A methionine follows two prolines near the tail of the target, the molybdopterin synthase sulfur carrier subunit from a Gammaproteobacteria bacterium, and offers a flexible, greasy side chain to an antibody Fv. All structures and outcomes here are computed, and none is measured in a laboratory.

Target: MIKVRYIGMLSTNLEQDEEEVEWNEALSDVAALIDTICEGRAEVWSQSLHQKNLLISVNNSMVKANQLLSDGDEVMLLPPMSGG

Starting Fv: VH: QVQLVQSGGEVKKPGASVKVSCKASGYIFEYDGISWVRQAPGQGLEWMGWIFPFYGDTNYEQKFQGRVTMTTDTSTGTAYMELRSLTSDDTAVYYCARGVLSPPGEEEEDGLDVWGQGTTVTVSS VL: DIQLTQSPDSLAVSLGERATINCKSSQSLLSSYDGKNYLAWYQQKPGQPPKLLIYWASTRASGVPDRFSGSGSGTDFTLTISSLQAEDVAVYYCQQDLNFPLTFGGGTKVDIK

Predicted starting complex, target first:
């Protein structure tokens, strides 16, 4: 399982603060995980998780979207900090 | 304007530690990552690691894992890099640089767009 | 880790002529997430910090003269200075930021012939 946490306004807009996603080798990186999460859900999911400069942490380290994933990883998705 | 101003040069003996500061101004410090990059005399650029000030999250290059600690003080807008157990191989200019996980804005940008002036660390017996 | 190899190590180019610098990556720098190539170019003059010239392989950073251009995709990238000026004498570095650890090429020294 991959544990996913939604931080700040992401949690508010998605009306959910965390979930678990079943691990498989098709979940090779964070980009694939985001696509999986958004599949079949309301448009707010894709709008929120495909926004520019989404911040990503894997196992408490900030990473880029091509970060490889392993079974048991913990992913935090954070909204961009600027703008306003 | 956006600036990164580093602490002054230091002379250290082998086995000592050094802590270099990098004061940011002209932007919201918490919203952009800081890399530390060093350059030995006559050599190329070597990335040491990165810190994201808002969360304090770090990513260190493997060769420095266990010897380096990167921190920030968001109240002063200052990043710090501490390198322990110095050897003569650590003699270099140490730079801080802003970027990578760039903040969202009207225009997309990437790369290390603002650099500090550099801090010379000399390790000699 | 992604290794970057620059060529040549140095070159001398007559004032006003074209300078061409190559960077080869051990892995593709094309992101599956957004379709961009995560390669940057920096200029470093003696005694100065590096300065960002190009990001995403071909996008000029703010304030960079248009004689500097980047091209390439995947593993092979080029920095071109279309009409070399005296102030362009420097060492040039490519750098990838597709994945941590960030890595730099070995540098290319450009001189006036």
């Amino acid at each position: 399982m991959i544990k996913v946490r939604y931080i700040g306004m992401l949690s508010t807009n998605l009306e959910q603060d965390e979930e678990e996603v079943e691990w498989n080798e098709a979940l090779s990186d964070v980009a694939a995980l985001i696509d999986t999460i958004c599949e079949g859900r309301a448009e707010v999911w894709s709008q929120s998780l495909h926004q520019k400069n989404l911040l990503i942490s894997v196992n408490n380290s900030m990473v880029k979207a091509n970060q490889l994933l392993s079974d048991g990883d913990e992913v935090m998705l954070l909204p961009p900090m600027s703008g306003g | 304007q956006v600036q990164l101003v580093q602490s002054g040069g230091e002379v250290k003996k082998p086995g000592a530690s050094v802590k270099v500061s990098c004061k940011a101004s002209g932007y919201i410090f918490e919203y952009d990552g800081i890399s530390w990059v060093r350059q030995a005399p006559g050599q190329g650029l070597e990335w040491m690691g990165w810190i994201f000030p808002f969360y304090g999250d770090t990513n260190y290059e493997q060769k420095f894992q266990g010897r380096v600690t990167m921190t920030t003080d968001t109240s002063t807008g200052t990043a710090y890099m501490e390198l322990r157990s110095l050897t003569s191989d650590d003699t270099a200019v140490y730079y801080c640089a802003r970027g990578v996980l760039s903040p969202p804005g009207e225009e997309e940008e990437d790369g290390l767009d603002v650099w500090g002036q550099g801090t010379t660390v000399t390790v000699s017996s | 880790d992604i290794q970057l190899t620059q060529s040549p190590d140095s070159l001398a180019v007559s004032l006003g002529e074209r300078a061409t610098i190559n960077c080869k990556s051990s892995q593709s720098l094309l992101s599956s997430y957004d379709g961009k190539n995560y390669l940057a170019w920096y200029q470093q003059k003696p005694g100065q910090p590096p300065k960002l010239l190009i990001y995403w392989a071909s996008t000029r950073a703010s304030g960079v003269p248009d004689r500097f251009s980047g091209s390439g995709s995947g593993t092979d990238f080029t920095l071109t200075i279309s009409s070399l000026q005296a102030e362009d004498v420097a060492v040039y570095y490519c750098q990838q930021d597709l994945n941590f650890p960030l890595t730099f090429g070995g540098g290319t020294k450009v001189d006036i012939k």

Numbering runs sequentially along each chain. Binder residues are marked VH or VL, and unmarked residues are the target's. Each variant is compared with the parent, the best design so far.

## VL 99

Does swapping VL asparagine 99 to leucine raise, lower or preserve binding?

Result: It raises predicted binding. In CDR-L3, the asparagine only grazes the loop residues Lys64, Asn66 and Gln67, whereas leucine rests against Asn66. Nonpolar packing probably serves better here than an amide without a partner. This variant becomes the parent.

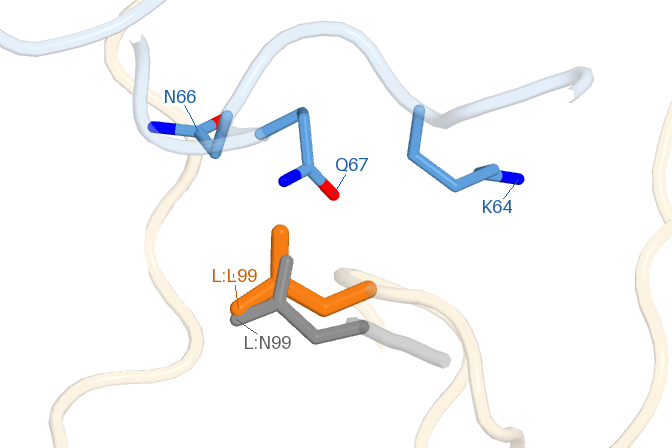
VL asparagine 99 to leucine beside Lys64, Asn66 and Gln67, with the old side chain gray, the new one orange and target residues blue. In every panel, a dashed line is a polar contact in that particular model; the text follows the consensus of the predictions, so the two can differ.

## VL 98

Does VL leucine 98 to isoleucine improve affinity?

Result: No, predicted affinity is about steady. Both isomers lie against Asn66, suggesting that either shape fits. New hydrogen bonds elsewhere, from VH Tyr55 to the Pro79 backbone and VL Ser32 to Asp29, bring no clear benefit. The parent stays.

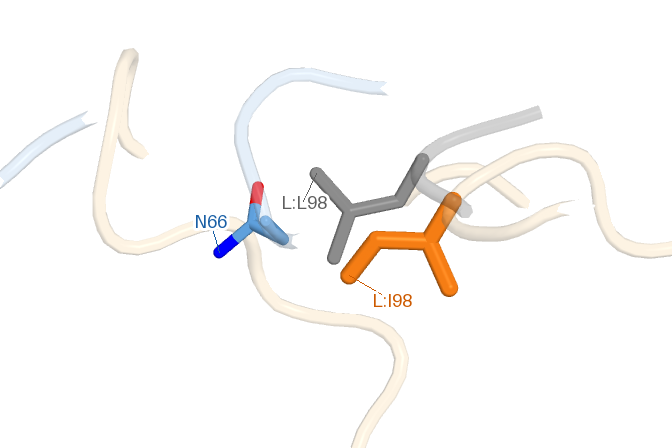
VL leucine 98 to isoleucine, with Asn66.

## VH 104 and VL 98

How does VH proline 104 to serine, with VL leucine 98 to methionine, look for binding?

Result: Poor; modelled binding deteriorates. In CDR-H3, serine trades proline's packing on Ser82 for a hydrogen bond to the Leu54 backbone. VL Met98 still meets Asn66, but VL Ser32 loses its hydrogen bond there and VH Leu101 leaves Leu55. Removing proline may loosen the loop, though either swap could be responsible. Neither is kept.

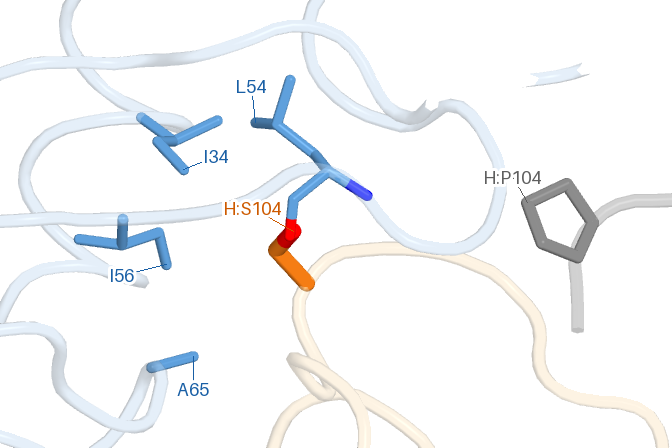
VH proline 104 to serine, with the old binder laid onto the new pose near Ile34, Leu54, Ile56 and Ala65.

## VL 98 and 100

Does VL leucine 98 to glutamine, with VL phenylalanine 100 to leucine, qualify as an improvement?

Result: It doesn't; predicted binding falls sharply. In the parent, VL Leu98 touches Asn66 and the VL Phe100 ring covers Met62, Val63 and Lys64. The variant cannot be placed reliably on the target, so reduced nonpolar packing is only a plausible explanation. Both swaps are discarded.

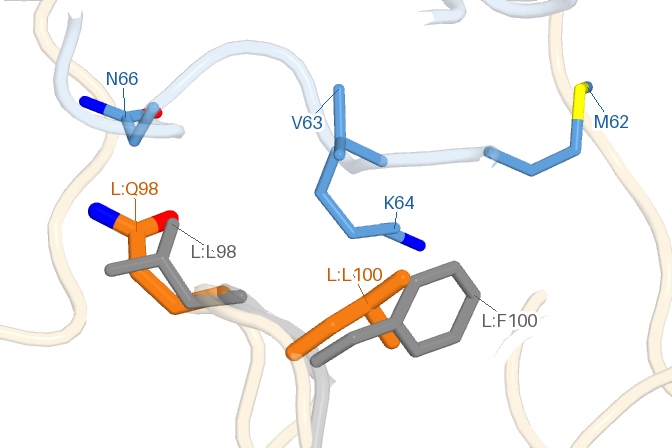
VL phenylalanine 100 to leucine and leucine 98 to glutamine, laid onto the earlier design's pose beside Met62, Val63, Lys64 and Asn66.

## VH 31 and VL 100

Where does VH tyrosine 31 to phenylalanine, with VL phenylalanine 100 to aspartate, stand against the parent?

Result: Far behind in predicted binding. Again the complex is too uncertain to read contacts from. VH Tyr31, which lies on Met81 in the parent, loses only a hydroxyl. Replacing the ring over Met62 and Val63 with a small charged group seems the likelier cause, but is not tested alone. The parent stays.

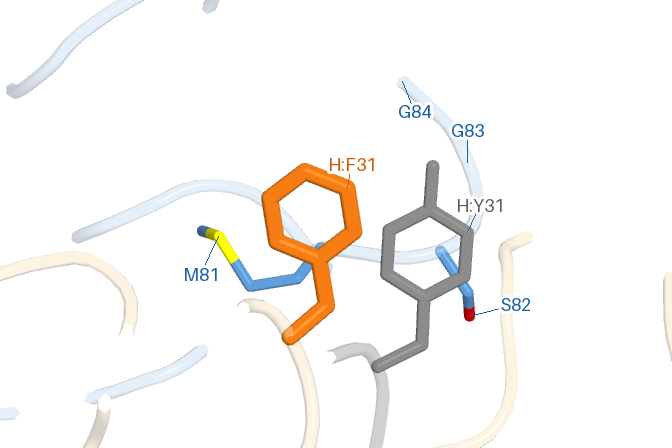
VH tyrosine 31 to phenylalanine, with Met81, Ser82, Gly83 and Gly84.

## VH 57 and 101

What do VH aspartate 57 to arginine and VH leucine 101 to isoleucine together do to binding?

Result: They raise it in the prediction. In CDR-H2, arginine keeps aspartate's contact with Met62 and also reaches Met76 on a strand, plausibly because its long stem suits methionines. VH Ile101 gives up leucine's contact with Leu55, while VH Tyr55 gains a hydrogen bond to the Pro79 backbone. Credit cannot be divided, and both swaps carry forward.

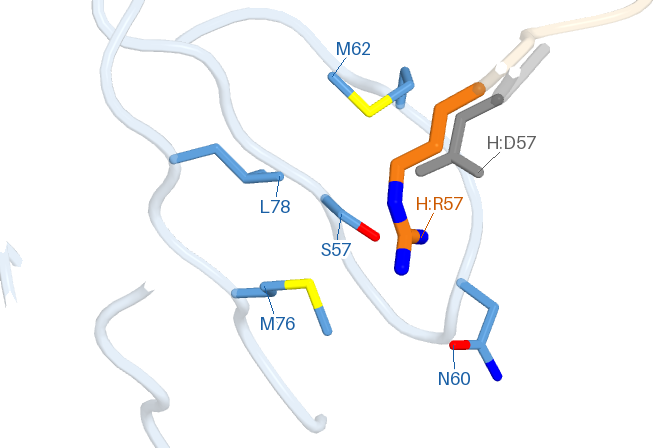
VH aspartate 57 to arginine, with Ser57, Asn60, Met62, Met76 and Leu78.

## VH 52

Is affinity improved by VH phenylalanine 52 to tryptophan?

Result: No, computed affinity drops. Both rings lean on Leu55, a strand residue, and the larger one finds no additional partner. Its bulk may fit awkwardly, but the contacts do not explain the loss. The swap is dropped.

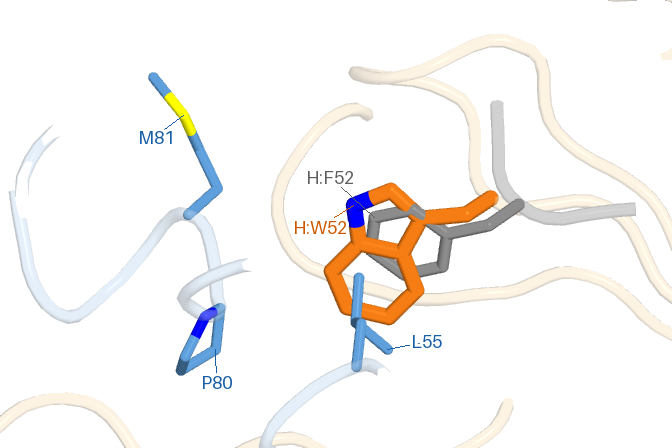
VH phenylalanine 52 to tryptophan, with Leu55, Pro80 and Met81.

## VH 55

What is the outlook for VH tyrosine 55 to leucine?

Result: Very poor; predicted binding deteriorates greatly. The tyrosine spans the target's Leu55 and Leu78 and hydrogen-bonds to the Pro79 backbone. Leucine keeps Leu78 and touches Met62, but loses the other two contacts, and a new bond from VH Arg57 to Ser57 does not compensate. This spot appears to need a ring with a polar tip. Tyrosine stays.

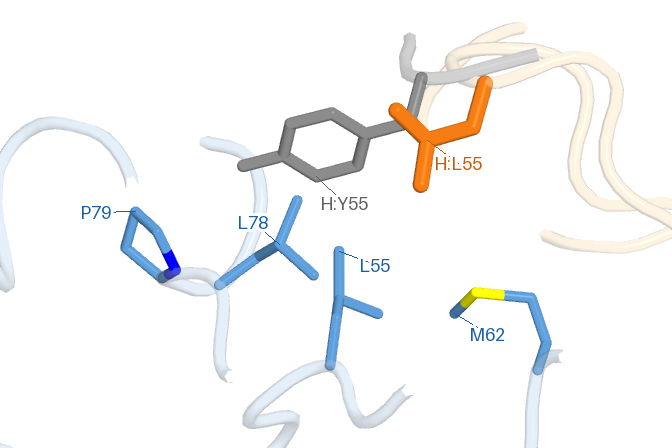
VH tyrosine 55 to leucine, with the target's Leu55, Met62, Leu78 and Pro79.

## VH 32 and VL 38

Does VH aspartate 32 to glutamine, with VL tyrosine 38 to glutamate, count as an improvement?

Result: It does; predicted binding goes up. Neither position holds a lasting target contact before or after, so the effect is probably indirect. In CDR-L1, VL Ser32 adds a hydrogen bond from its backbone to Asn66, and VL Tyr33 gains packing on the helix residue Ile34 and a bond to the Gln51 backbone. The pair joins the parent.

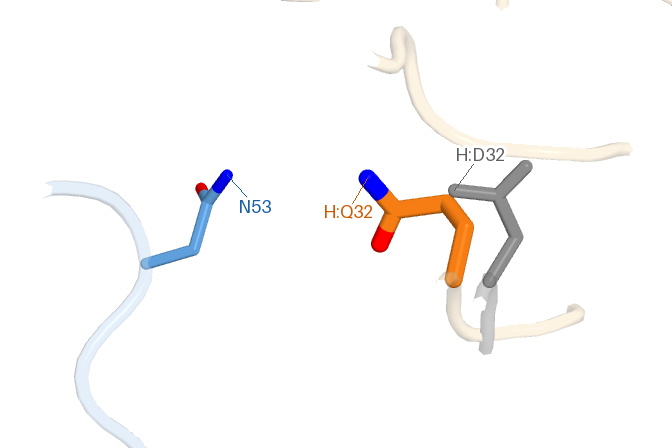
VH aspartate 32 to glutamine, with Asn53.

## VH 54 and 55, VL 31 and 97

Where does a variant stand that combines VH phenylalanine 54 to asparagine, VH tyrosine 55 to isoleucine, VL serine 31 to tyrosine and VL aspartate 97 to tyrosine?

Result: Far behind the parent, as modelled. The Fv shifts on the target. VH Asn54 picks up Met81, but VH Ile55 loses Leu55 and the Pro79 bond, as leucine did. VL Tyr31 and VL Ser32 both lose their hydrogen bonds to Asn66, and VL Tyr97 replaces a salt bridge to Lys64 with a bond from its backbone. Several losses probably add up, and nothing is kept.

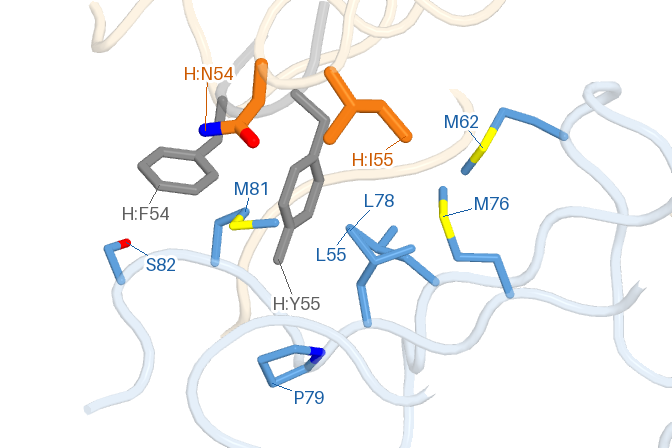
VH tyrosine 55 to isoleucine and phenylalanine 54 to asparagine, with the target's Leu55, Met62, Met76, Leu78, Pro79, Met81 and Ser82.

## VL 32 and 100

Do VL serine 32 to valine and VL phenylalanine 100 to methionine raise, lower or preserve binding?

Result: They lower predicted binding greatly. Valine has no hydroxyl and only brushes Ala31 and Asn66, forfeiting serine's hydrogen bonds to the latter. Methionine keeps Lys64 but leaves Met62 and Val63. Either loss could matter, and new backbone bonds from VH do not offset them. The parent stays.

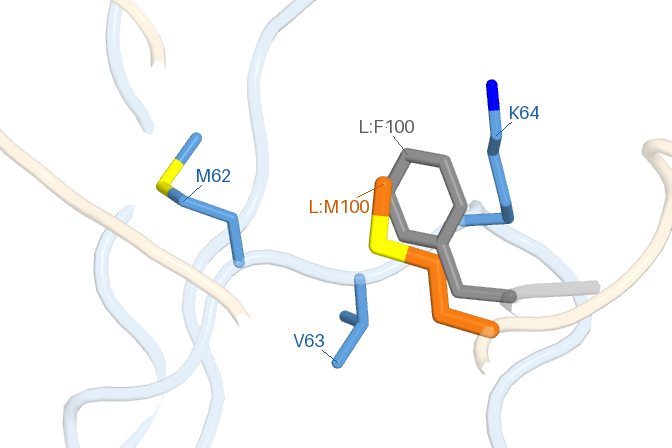
VL phenylalanine 100 to methionine, with Met62, Val63 and Lys64.

## VH 52, 54, 101 and 103

Does affinity improve with VH phenylalanine 52 to tyrosine, phenylalanine 54 to leucine, isoleucine 101 to leucine and proline 103 to leucine?

Result: Yes, predicted affinity improves. VH Tyr52 keeps Leu55, adds packing on Pro80 and hydrogen-bonds to that proline's backbone. The three leucines replace residues without stable contacts: VH Leu54 settles on Met81, and the other two skim it. VH Pro104 also meets Met81, and VH Tyr31 bonds to Ser82. Enclosing the target's tail probably helps, though no swap is isolated. All four carry forward.

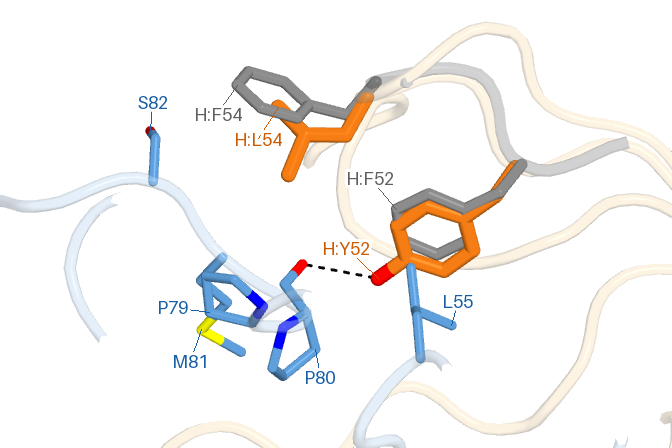
VH phenylalanine 52 to tyrosine and phenylalanine 54 to leucine, with Leu55, Pro79, Pro80, Met81 and Ser82.

## VH 101 and 109

How does VH leucine 101 to alanine, with VH glutamate 109 to asparagine, look?

Result: Unremarkable, with computed binding about unchanged. Alanine exchanges a faint touch on Met81 for packing on Asn53, and VH Glu108 slips off Lys52. VH 109 bonds to Lys52 through its own backbone in both designs, which may explain why its side chain can change. The parent stays.

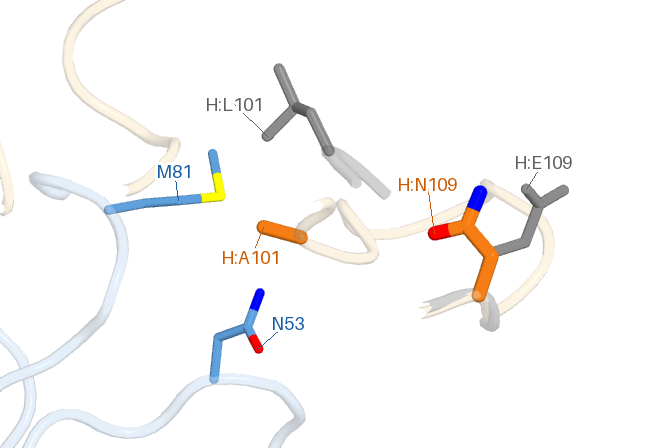
VH glutamate 109 to asparagine and leucine 101 to alanine, with Asn53 and Met81.

## VH 31 and 52

Do VH tyrosine 31 to methionine and VH tyrosine 52 to methionine qualify as an improvement?

Result: They don't; predicted binding goes down. The new side chains still reach Met81 and Leu55 respectively, but the Ser82 hydrogen bond and both Pro80 contacts disappear. Nonpolar bulk alone seems a poor substitute for these hydroxyl-bearing rings. Both tyrosines stay.

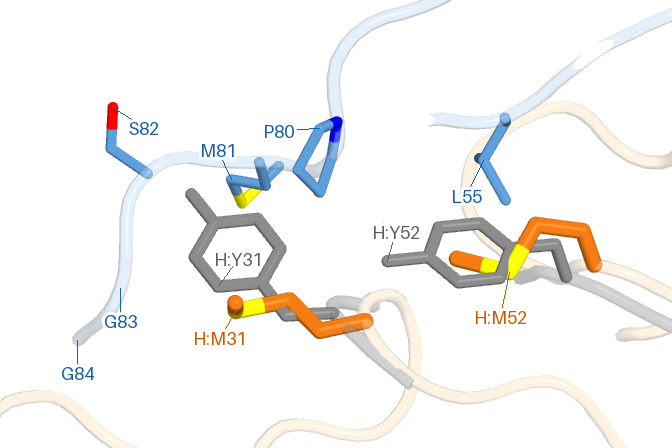
VH tyrosines 31 and 52 to methionine, with Leu55, Pro80, Met81, Ser82, Gly83 and Gly84.

## VH 57

Where does VH arginine 57 to tryptophan stand against the parent?

Result: Behind it in predicted binding. Tryptophan touches Met62 and Met76, while arginine in this parent holds only Met62. However, VH Trp50 loses Leu55, so the rigid ring may disturb neighboring packing. Arginine stays.

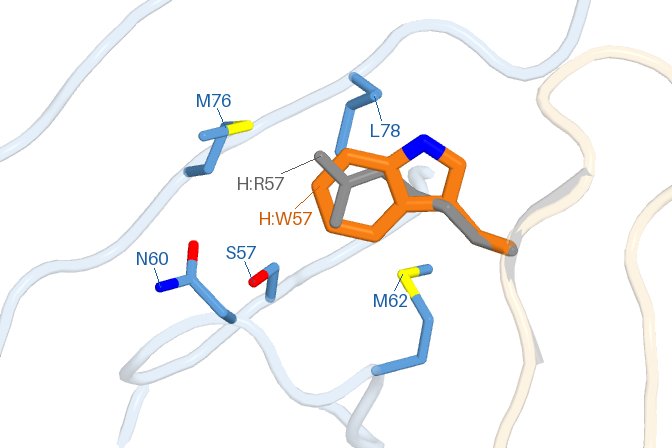
VH arginine 57 to tryptophan, with Ser57, Asn60, Met62, Met76 and Leu78.

## VH 100 and VL 33

What do VH valine 100 to tyrosine and VL tyrosine 33 to tryptophan do to binding?

Result: They roughly preserve it in the prediction. VH Tyr100 loses valine's slight contact with Asn53. VL Trp33 keeps Ala31, Ile34, His50 and Ala65 and adds Leu54, but gives up hydrogen bonds to the Leu49 and Gln51 backbones. Extra packing may balance lost polar contacts. The parent stays.

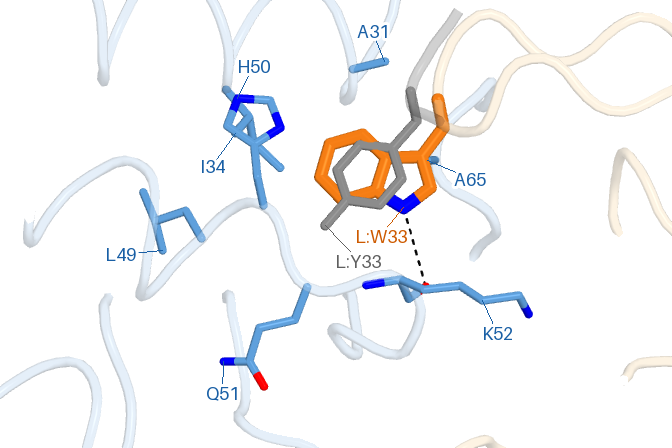
VL tyrosine 33 to tryptophan, with Ala31, Ile34, Leu49, His50, Gln51, Lys52 and Ala65.

## What the target wants

The best design is the twelfth variant, predicted to bind far better than the start, with a confidently modelled interface. It carries VH Gln32, Tyr52, Leu54, Arg57 and Leu103, and VL Glu38 and Leu99.

Final Fv: VH: QVQLVQSGGEVKKPGASVKVSCKASGYIFEYQGISWVRQAPGQGLEWMGWIYPLYGRTNYEQKFQGRVTMTTDTSTGTAYMELRSLTSDDTAVYYCARGVLSLPGEEEEDGLDVWGQGTTVTVSS VL: DIQLTQSPDSLAVSLGERATINCKSSQSLLSSYDGKNELAWYQQKPGQPPKLLIYWASTRASGVPDRFSGSGSGTDFTLTISSLQAEDVAVYYCQQDLLFPLTFGGGTKVDIK

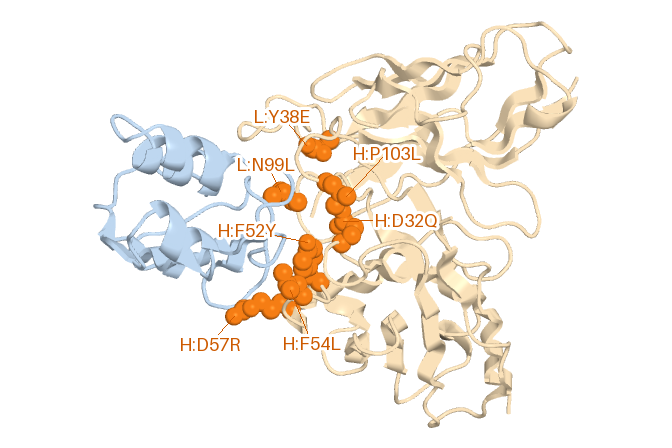
The whole final complex, with the target pale blue, the binder pale orange and side chains that differ from the start as orange spheres.

Along the target's tail, the predictions favor tyrosines at VH 31, 52 and 55, which pack while bonding to Ser82 and the Pro80 and Pro79 backbones. VH Leu54 and Pro104 add nonpolar cover on Met81. Around Met62, they favor VH Trp50, a long flexible VH Arg57 and the VL Phe100 ring, whose replacement always accompanies a large loss, though never as a lone swap.

At Asn66, they favor small hydrogen-bonding serines at VL 31 and 32, with aliphatic side chains at VL 98 and 99. An aromatic ring at VL 33 suits the helical patch around Ile34 and His50, while VH 101 and 109 appear tolerant. The predictions argue against tryptophan at VH 52 or 57, aliphatic residues at VH 55, and combinations that strip hydrogen bonds from Asn66 or the tail.